The target was a DSBA-like thioredoxin domain-containing protein from Burkholderiales.

Target sequence: MTIEAFFDFVCPWCLIGKRNLQAAASRLAEARPDVSLKLLWRSHQLLPDTPVGGFDYQAFYLARLGSLDAIARRRAQVRQAGSAAGVNFNFERIALLPNTAAAHDLVAYAAGHGDEVQVAALIERLFCAYFMDGEDIGDFSVLERLGLDSGLDRQGLAEHLEASPGRHGGSVRQLPPAGYAISGVPCFVFNGTQALSGAHPPDTIFEAMLRSVRG

Starting nanobody, numbered sequentially along the chain: QVQLVESGGGLVQAGGSLRLSCAASESTFSLNAMGWFRQAPGPEREFVATIIIRLGDTYYRNSVKGRFTISRDNAKNTVYLQMNNMKPEDTAVYYCAAIRFLDKGSESFLMYWGQGTQVTVSS

Predicted complex (target, then binder):
Amino acid sequence: MTIEAFFDFVCPWCLIGKRNLQAAASRLAEARPDVSLKLLWRSHQLLPDTPVGGFDYQAFYLARLGSLDAIARRRAQVRQAGSAAGVNFNFERIALLPNTAAAHDLVAYAAGHGDEVQVAALIERLFCAYFMDGEDIGDFSVLERLGLDSGLDRQGLAEHLEASPGRHGGSVRQLPPAGYAISGVPCFVFNGTQALSGAHPPDTIFEAMLRSVRG
Amino acid sequence: QVQLVESGGGLVQAGGSLRLSCAASESTFSLNAMGWFRQAPGPEREFVATIIIRLGDTYYRNSVKGRFTISRDNAKNTVYLQMNNMKPEDTAVYYCAAIRFLDKGSESFLMYWGQGTQVTVSS
């Protein structure tokens, strides 16, 4: 069974969805050890027009949501959902809304030059660096450290980062398989045919996995 | 489409002042925020200042706080950047920018850029 997970690093629901997907995958491995699961991480940059240096984080969400009260309500909603998934967001540490193109370029590099464990570790570290530690994941020194910590080769990583198109911004969206389109993230596509949109609970994702095992 | 036209760039001595203007081609109330970015030779474009059009709240890059002031004149569809006590490190091309969010509750936006105006601070 193949699951394509469409995501962006500035989406807090994508981190929640990733944790719930991993919980469901662990249940599947226990309930159906005969099933081979392949997870494919697909870039879907939500905010492709973000300047390379980023936006002021507070200014962006005040402009988007219209009031400090609306910001507080949105953060409370996300924190409540995050707590159920074992995620503790530190929104107060975030100073910049980054352009995520370079972070996605790094994941694509890892997918071509590392193994699935290194790719998964890199994605987790990028999410946590942003949402837990408030680090600028558009900063190439931060990206280099996270890549090394995830087990990527030092020389190859340095060459990739020097050549990365994400140095100049841009849009990174991997094309969905034929037969569907996605309009938002997180989105999980099972065997290229059925989509589950949103950060669903582990039980819902697990039920979708079981339905997709036979076809 | 929104067009943004910057003016007021030029040469200034260190410690001097300069005022940039950015005129929007339509009502600024169609925009959620307007602001200024700058790009020095070689480095990336960096945030300078933002004003929230409806609220009037302002945000600044730390290195310009207390020296730069962003303001708006909604009747003229214009945003200003007053730059005081200028330093050689402020030398850059300054770009006006604007954001419009497409739908209520949507994360999607349109970003509009001016063509830029050169600011040079001599030491």
């Amino acid at each position: 069974m193949t699951i394509e997970a469409f995501f962006d690093f500035v989406c807090p629901w994508c981190l929640i969805g990733k944790r719930n997907l991993q919980a469901a995958a662990s249940r599947l491995a226990e309930a159906r050890p005969d099933v081979s699961l392949k997870l494919l991480w697909r870039s879907h940059q939500l905010l492709p027009d973000t300047p390379v240096g980023g936006f002021d984080y507070q200014a962006f969400y005040l402009a988007r949501l219209g009031s400090l009260d609306a910001i507080a309500r949105r953060r409370a909603q996300v924190r409540q959902a995050g707590s159920a998934a074992g995620v503790n967001f530190n929104f107060e540490r975030i100073a910049l809304l980054p352009n995520t193109a370079a972070a996605h370029d790094l994941v694509a590099y890892a997918a071509g030059h590392g193994d699935e464990v290194q790719v998964a570790a890199l994605i987790e570290r990028l999410f946590c660096a942003y949402f837990m530690d408030g680090e600028d994941i558009g900063d190439f020194s931060v990206l280099e450290r996270l890549g090394l910590d995830s087990g990527l080769d030092r020389q190859g990583l340095a060459e990739h980062l020097e050549a990365s198109p994400g140095r100049h911004g841009g849009s990174v969206r991997q094309l969905p398989p034929a037969g569907y389109a996605i309009s938002g993230v997180p989105c999980f596509v099972f065997n290229g045919t059925q989509a589950l949109s949103g950060a669903h609970p582990p039980d819902t994702i697990f039920e979708a996995m079981l339905r997709s095992v036979r076809g | 489409q929104v067009q943004l036209v910057e003016s007021g760039g030029g040469l200034v001595q260190a410690g001097g002042s300069l005022r940039l203007s950015c005129a929007a081609s339509e009502s600024t109330f169609s925009l959620n925020a307007m602001g200024w970015f700058r790009q020095a030779p070689g480095p990336e474009r960096e945030f300078v200042a933002t004003i929230i059009i409806r609220l009037g709240d302002t945000y600044y890059r730390n290195s310009v706080k207390g020296r730069f002031t962003i303001s708006r004149d909604n009747a003229k569809n214009t945003v200003y950047l007053q730059m005081n006590n200028m330093k050689p490190e402020d030398t850059a091309v300054y770009y006006c920018a604007a954001i419009r969010f497409l739908d209520k509750g949507s994360e999607s936006f349109l970003m509009y850029w001016g063509q830029g105006t050169q600011v040079t601070v001599s030491s």

All structures and binding effects described here were predicted by computation, and none was measured in an experiment.

## Variant 1: F109T

F109T, in the binder's CDR3, was predicted to impair binding severely. The phenylalanine had rested against target L47, D49, F55 and F60, and with threonine the complex could not be modelled reliably. A small polar side chain probably could not cover this largely nonpolar patch. The starting design remained the incumbent.

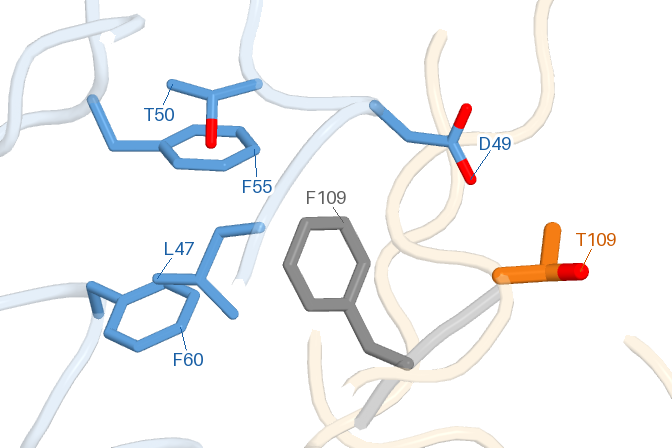
F109T is overlaid on the earlier pose near target L47, F55 and F60, with the old side chain gray, the new one orange and target residues blue. The close-ups each come from a single predicted structure, whose polar contacts are dashed; only those that persist from model to model count as bonds in the text.

## Variant 2: S106D/E107Q

The CDR3 pair S106D/E107Q was predicted to improve binding and became the incumbent. Binder position 106 kept its backbone hydrogen bond to target R64. Position 107 gave up contact with target R64 and a salt bridge to R74, while the glutamine lay against target L47 and Y61 and hydrogen-bonded to the latter. Binder M111 also gained a backbone hydrogen bond to target D49. Because the substitutions came together, neither could be credited alone.

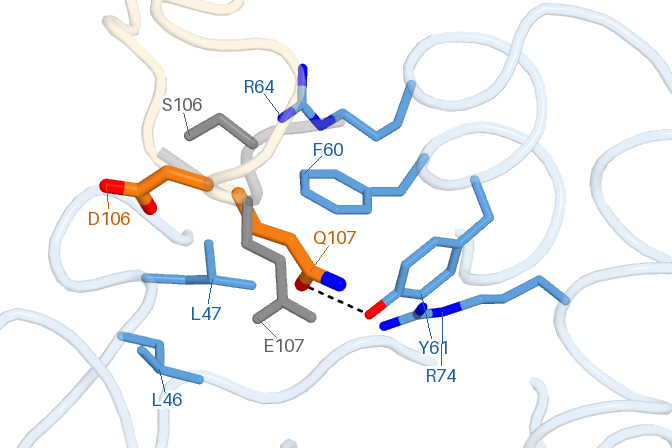
S106D/E107Q is shown with target L47, Y61, R64 and R74.

## Variant 3: Q107D

Predicted affinity increased with Q107D, which was carried forward. The aspartate kept the hydrogen bond to target Y61, traded contact with L47 for F60 and R64, and formed salt bridges with R64 and R74. Its short, negatively charged side chain apparently suited this site by engaging the tyrosine and the arginines at once, which neither glutamate nor glutamine had done.

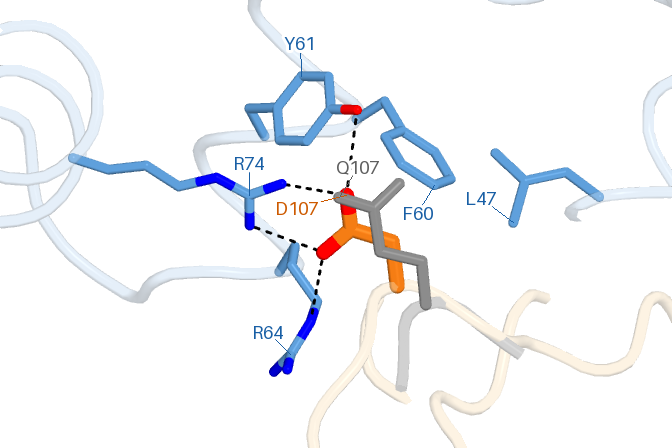
Q107D is shown with target F60, Y61, R64 and R74.

## Variant 4: F109I

F109I was far inferior to the incumbent by the score and was discarded. Binder F109 had been touching target L47, D49, T50 and F60, whereas the isoleucine variant yielded no dependable binding geometry. Taken with the threonine result, this suggested that hydrophobicity was insufficient and that the ring's size or flat shape mattered.

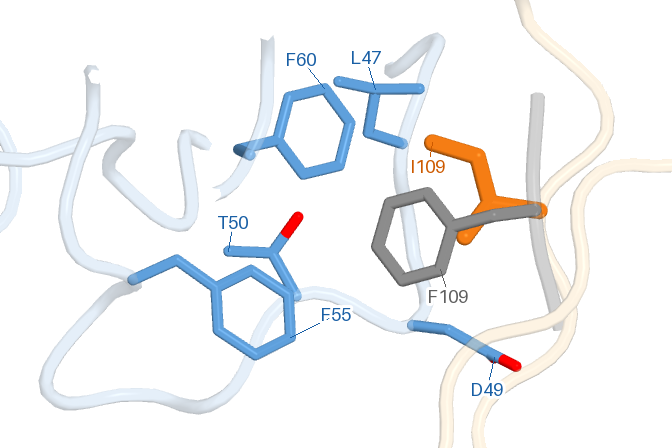
F109I is overlaid on the earlier pose beside target L47, D49, T50 and F60.

## Variant 5: L55Y

In CDR2, L55Y was expected to hurt binding badly and was not kept. The leucine had leaned on target L62; the tyrosine instead met target G66 and hydrogen-bonded to its backbone. Elsewhere, binder I99 gained contact with target F60, and binder M111 lost contact with target P51. The new hydrogen bond may have been poor compensation for the leucine pairing, although the contacts did not fully explain so large a drop.

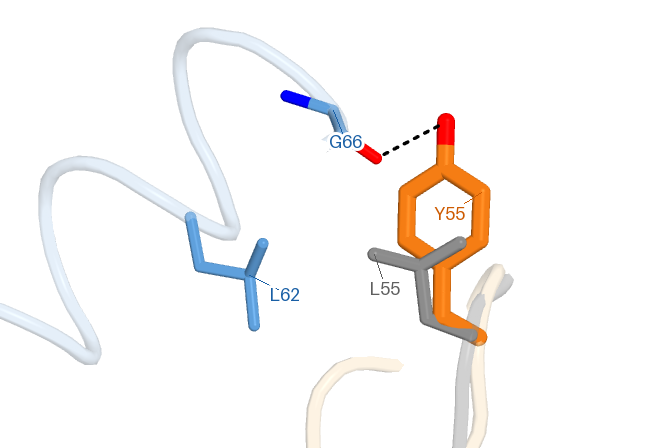
L55Y is shown with target L62 and G66.

## Variant 6: N32D

The CDR1 substitution N32D was predicted to be neutral, so the incumbent stayed. Both side chains only grazed target A63, which probably left the added charge little to act on. Binder M111 lost its backbone hydrogen bond to target D49 at no evident cost.

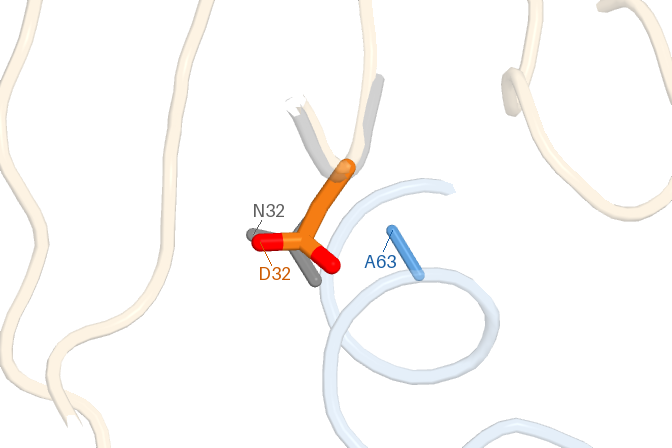
N32D is shown with target A63.

## Variant 7: I99K

With I99K, in CDR3, predicted affinity fell sharply, and the variant was dropped. The isoleucine had sat against target F55, and no trustworthy complex emerged with lysine. Burying a charge beside that aromatic ring was a plausible cause.

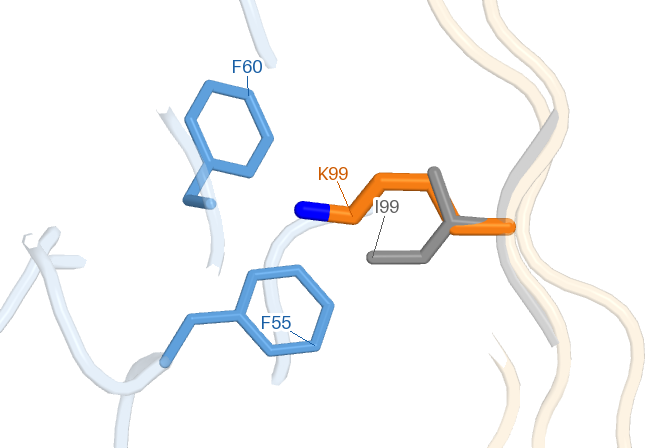
I99K is overlaid on the earlier pose near target F55 and F60.

## Variant 8: F101I

F101I, also in CDR3, was predicted to be strongly deleterious and was set aside. Isoleucine preserved the contacts with target A63 and R64 but no longer reached F60. Binder D106 also lost its backbone hydrogen bond to target R64, and binder D107 lost its links to target Y61 and R74. The ring therefore seemed both to cover F60 and to hold the neighbouring polar network in place.

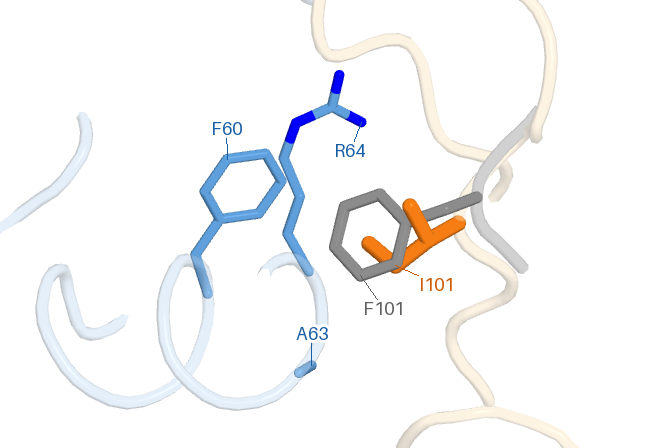
F101I is shown with target F60, A63 and R64.

## Variant 9: I99W

I99W left predicted affinity about the same and did not displace the incumbent. Tryptophan met target F55 as isoleucine had. Binder T50 picked up target A59 and binder D107 picked up target L47, while the backbone hydrogen bond from binder M111 to target D49 disappeared. Position 99 evidently had room for a larger side chain, making charge a likelier explanation than length for the lysine result.

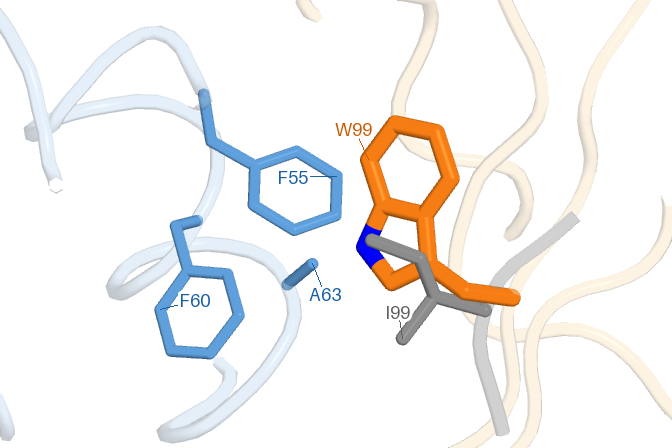
I99W is shown with target F55, F60 and A63.

## Variant 10: D107S

D107S was predicted to impair binding, and the aspartate was retained. Serine merely brushed target L47 and R64, giving up the contact with F60, the hydrogen bond to Y61 and the salt bridges to R64 and R74. It was presumably too short, as well as uncharged, to serve this group of residues.

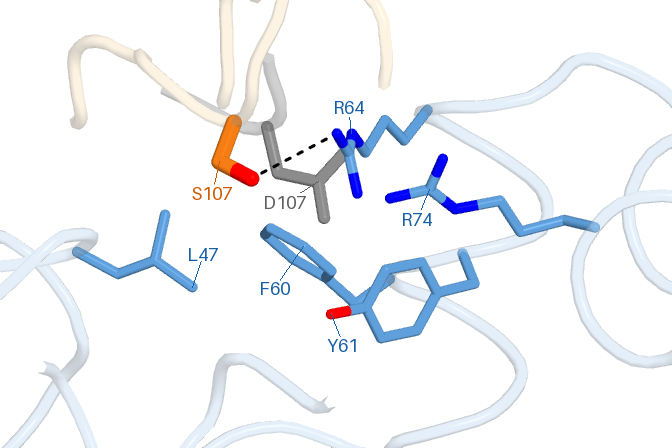
D107S is shown with target F60, Y61, R64 and R74.

## Variant 11: D57G

D57G, in CDR2, was expected neither to help nor to hurt, and was not adopted. The aspartate had touched target L62, while glycine made no lasting contact. A carboxylate offers little to a leucine, which may be why its removal went almost unnoticed.

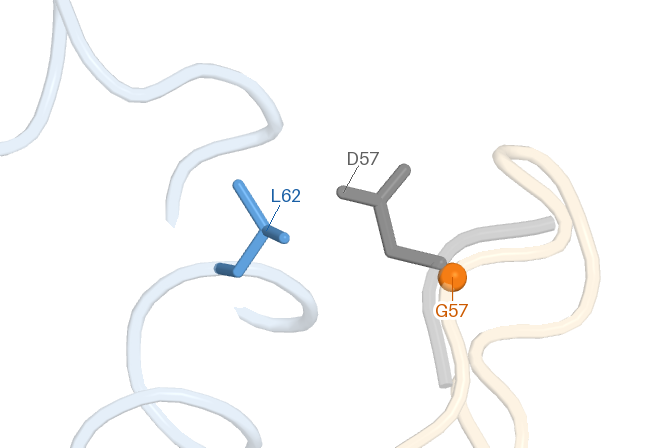
D57G is shown with target L62.

## Variant 12: A33K

The CDR1 substitution A33K was predicted to be highly deleterious, leaving the incumbent unchanged. Alanine had made only marginal contact with target A63, yet the lysine variant could not be placed on the target with confidence. A long, charged side chain was probably a poor match for this nonpolar face of the helix.

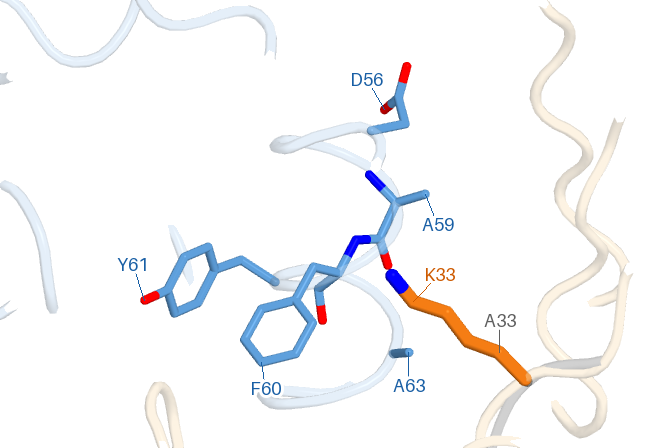
A33K is overlaid on the earlier pose near target A59, F60 and A63.

## Variant 13: F101D

Predicted affinity decreased steeply with F101D, which was rejected. The phenylalanine's contacts with target F60, A63 and R64 gave way to an uncertain binding arrangement. Although an aspartate might in principle have paired with R64, this result and F101I both pointed to a need for a broad nonpolar surface here.

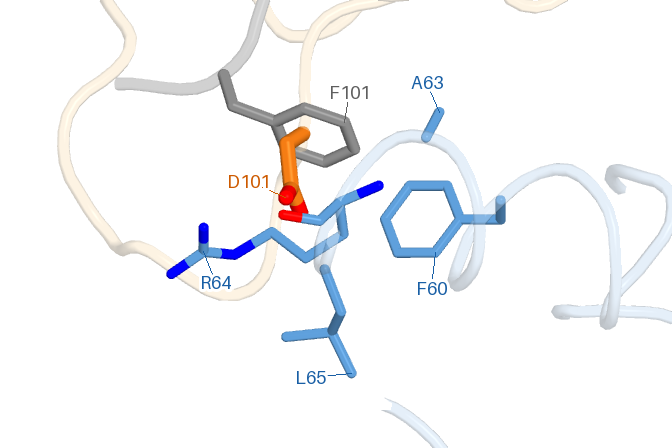
F101D is overlaid on the earlier pose beside target F60, A63 and R64.

## Variant 14: D106W/D107Q

D106W/D107Q was inferior by the score and went no further. In place of the backbone hydrogen bond to target R64, the tryptophan lay against target H44, L46, S183 and G184 and hydrogen-bonded to the S183 backbone. The glutamine only skimmed target L46, leaving the aspartate's bonds to Y61, R64 and R74 unmade, and binder M111 lost its contacts with target D49 and P51.

The loop seemed to have shifted to a less favorable site. Removing D107 probably contributed, given variants 3 and 10, but the tryptophan's own effect was not isolated.

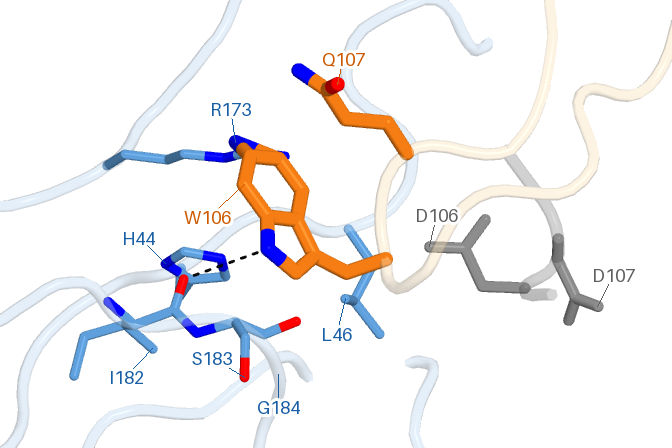
D106W/D107Q is shown with the old binder overlaid on the new pose, near target H44, L46, S183 and G184.

## Variant 15: A33L

A33L was predicted to be beneficial and became the incumbent. Where alanine had scarcely reached target A63, leucine settled against F55, A59 and A63. Binder F47 also gained contact with target F55, while binder I52 lost target A59. Leucine appeared to fill a nonpolar gap, suggesting that lysine's problem at this position had been its charge more than its bulk.

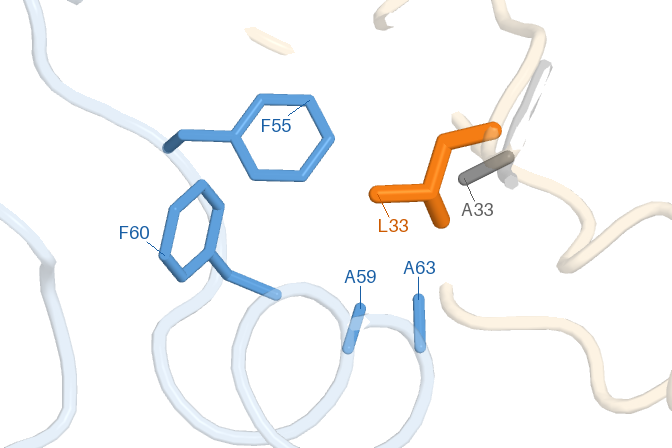
A33L is shown with target F55, A59 and A63.

## The final design

The best design was variant 15, carrying A33L/S106D/E107D relative to the start. It was predicted to bind far better than the starting nanobody, and its interface was modelled with confidence.

Final sequence: QVQLVESGGGLVQAGGSLRLSCAASESTFSLNLMGWFRQAPGPEREFVATIIIRLGDTYYRNSVKGRFTISRDNAKNTVYLQMNNMKPEDTAVYYCAAIRFLDKGDDSFLMYWGQGTQVTVSS

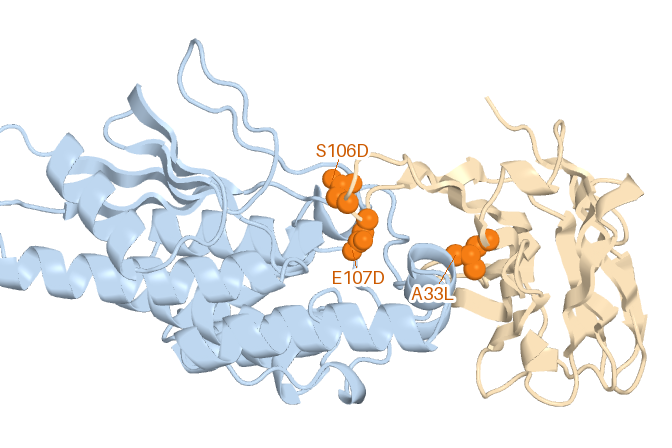
The whole final complex is shown with the target pale blue, the binder pale orange and the side chains that differ from the start as orange spheres.

## What this target wants from a binder

The predictions favored nonpolar coverage of target F55 and of the helical face bearing A59, F60, L62 and A63. Binder F101 and F109 both met target F60, and every smaller replacement tried was strongly disfavored, even isoleucine. Binder position 33 did best with leucine, position 99 accepted isoleucine or tryptophan, and position 55 preferred leucine to tyrosine beside target L62.

Next to that surface, the predictions favored aspartate at binder position 107, hydrogen-bonded to target Y61 and paired with R64 and R74. Binder D106 bonded to target R64 through its backbone, and the value of its side chain remained unresolved. Binder positions 32 and 57 each tolerated the one substitution tried. Framework residues F37, E44, F47 and W113 contacted the target loop from P51 to D56 but were never varied.

The changes to avoid, by these predictions, were lysine at binder position 33 or 99, loss of the ring at 101 or 109, and loss of the aspartate at 107. New hydrogen bonds at the margins, to target G66 or S183, did not make up for the established contacts lost with them.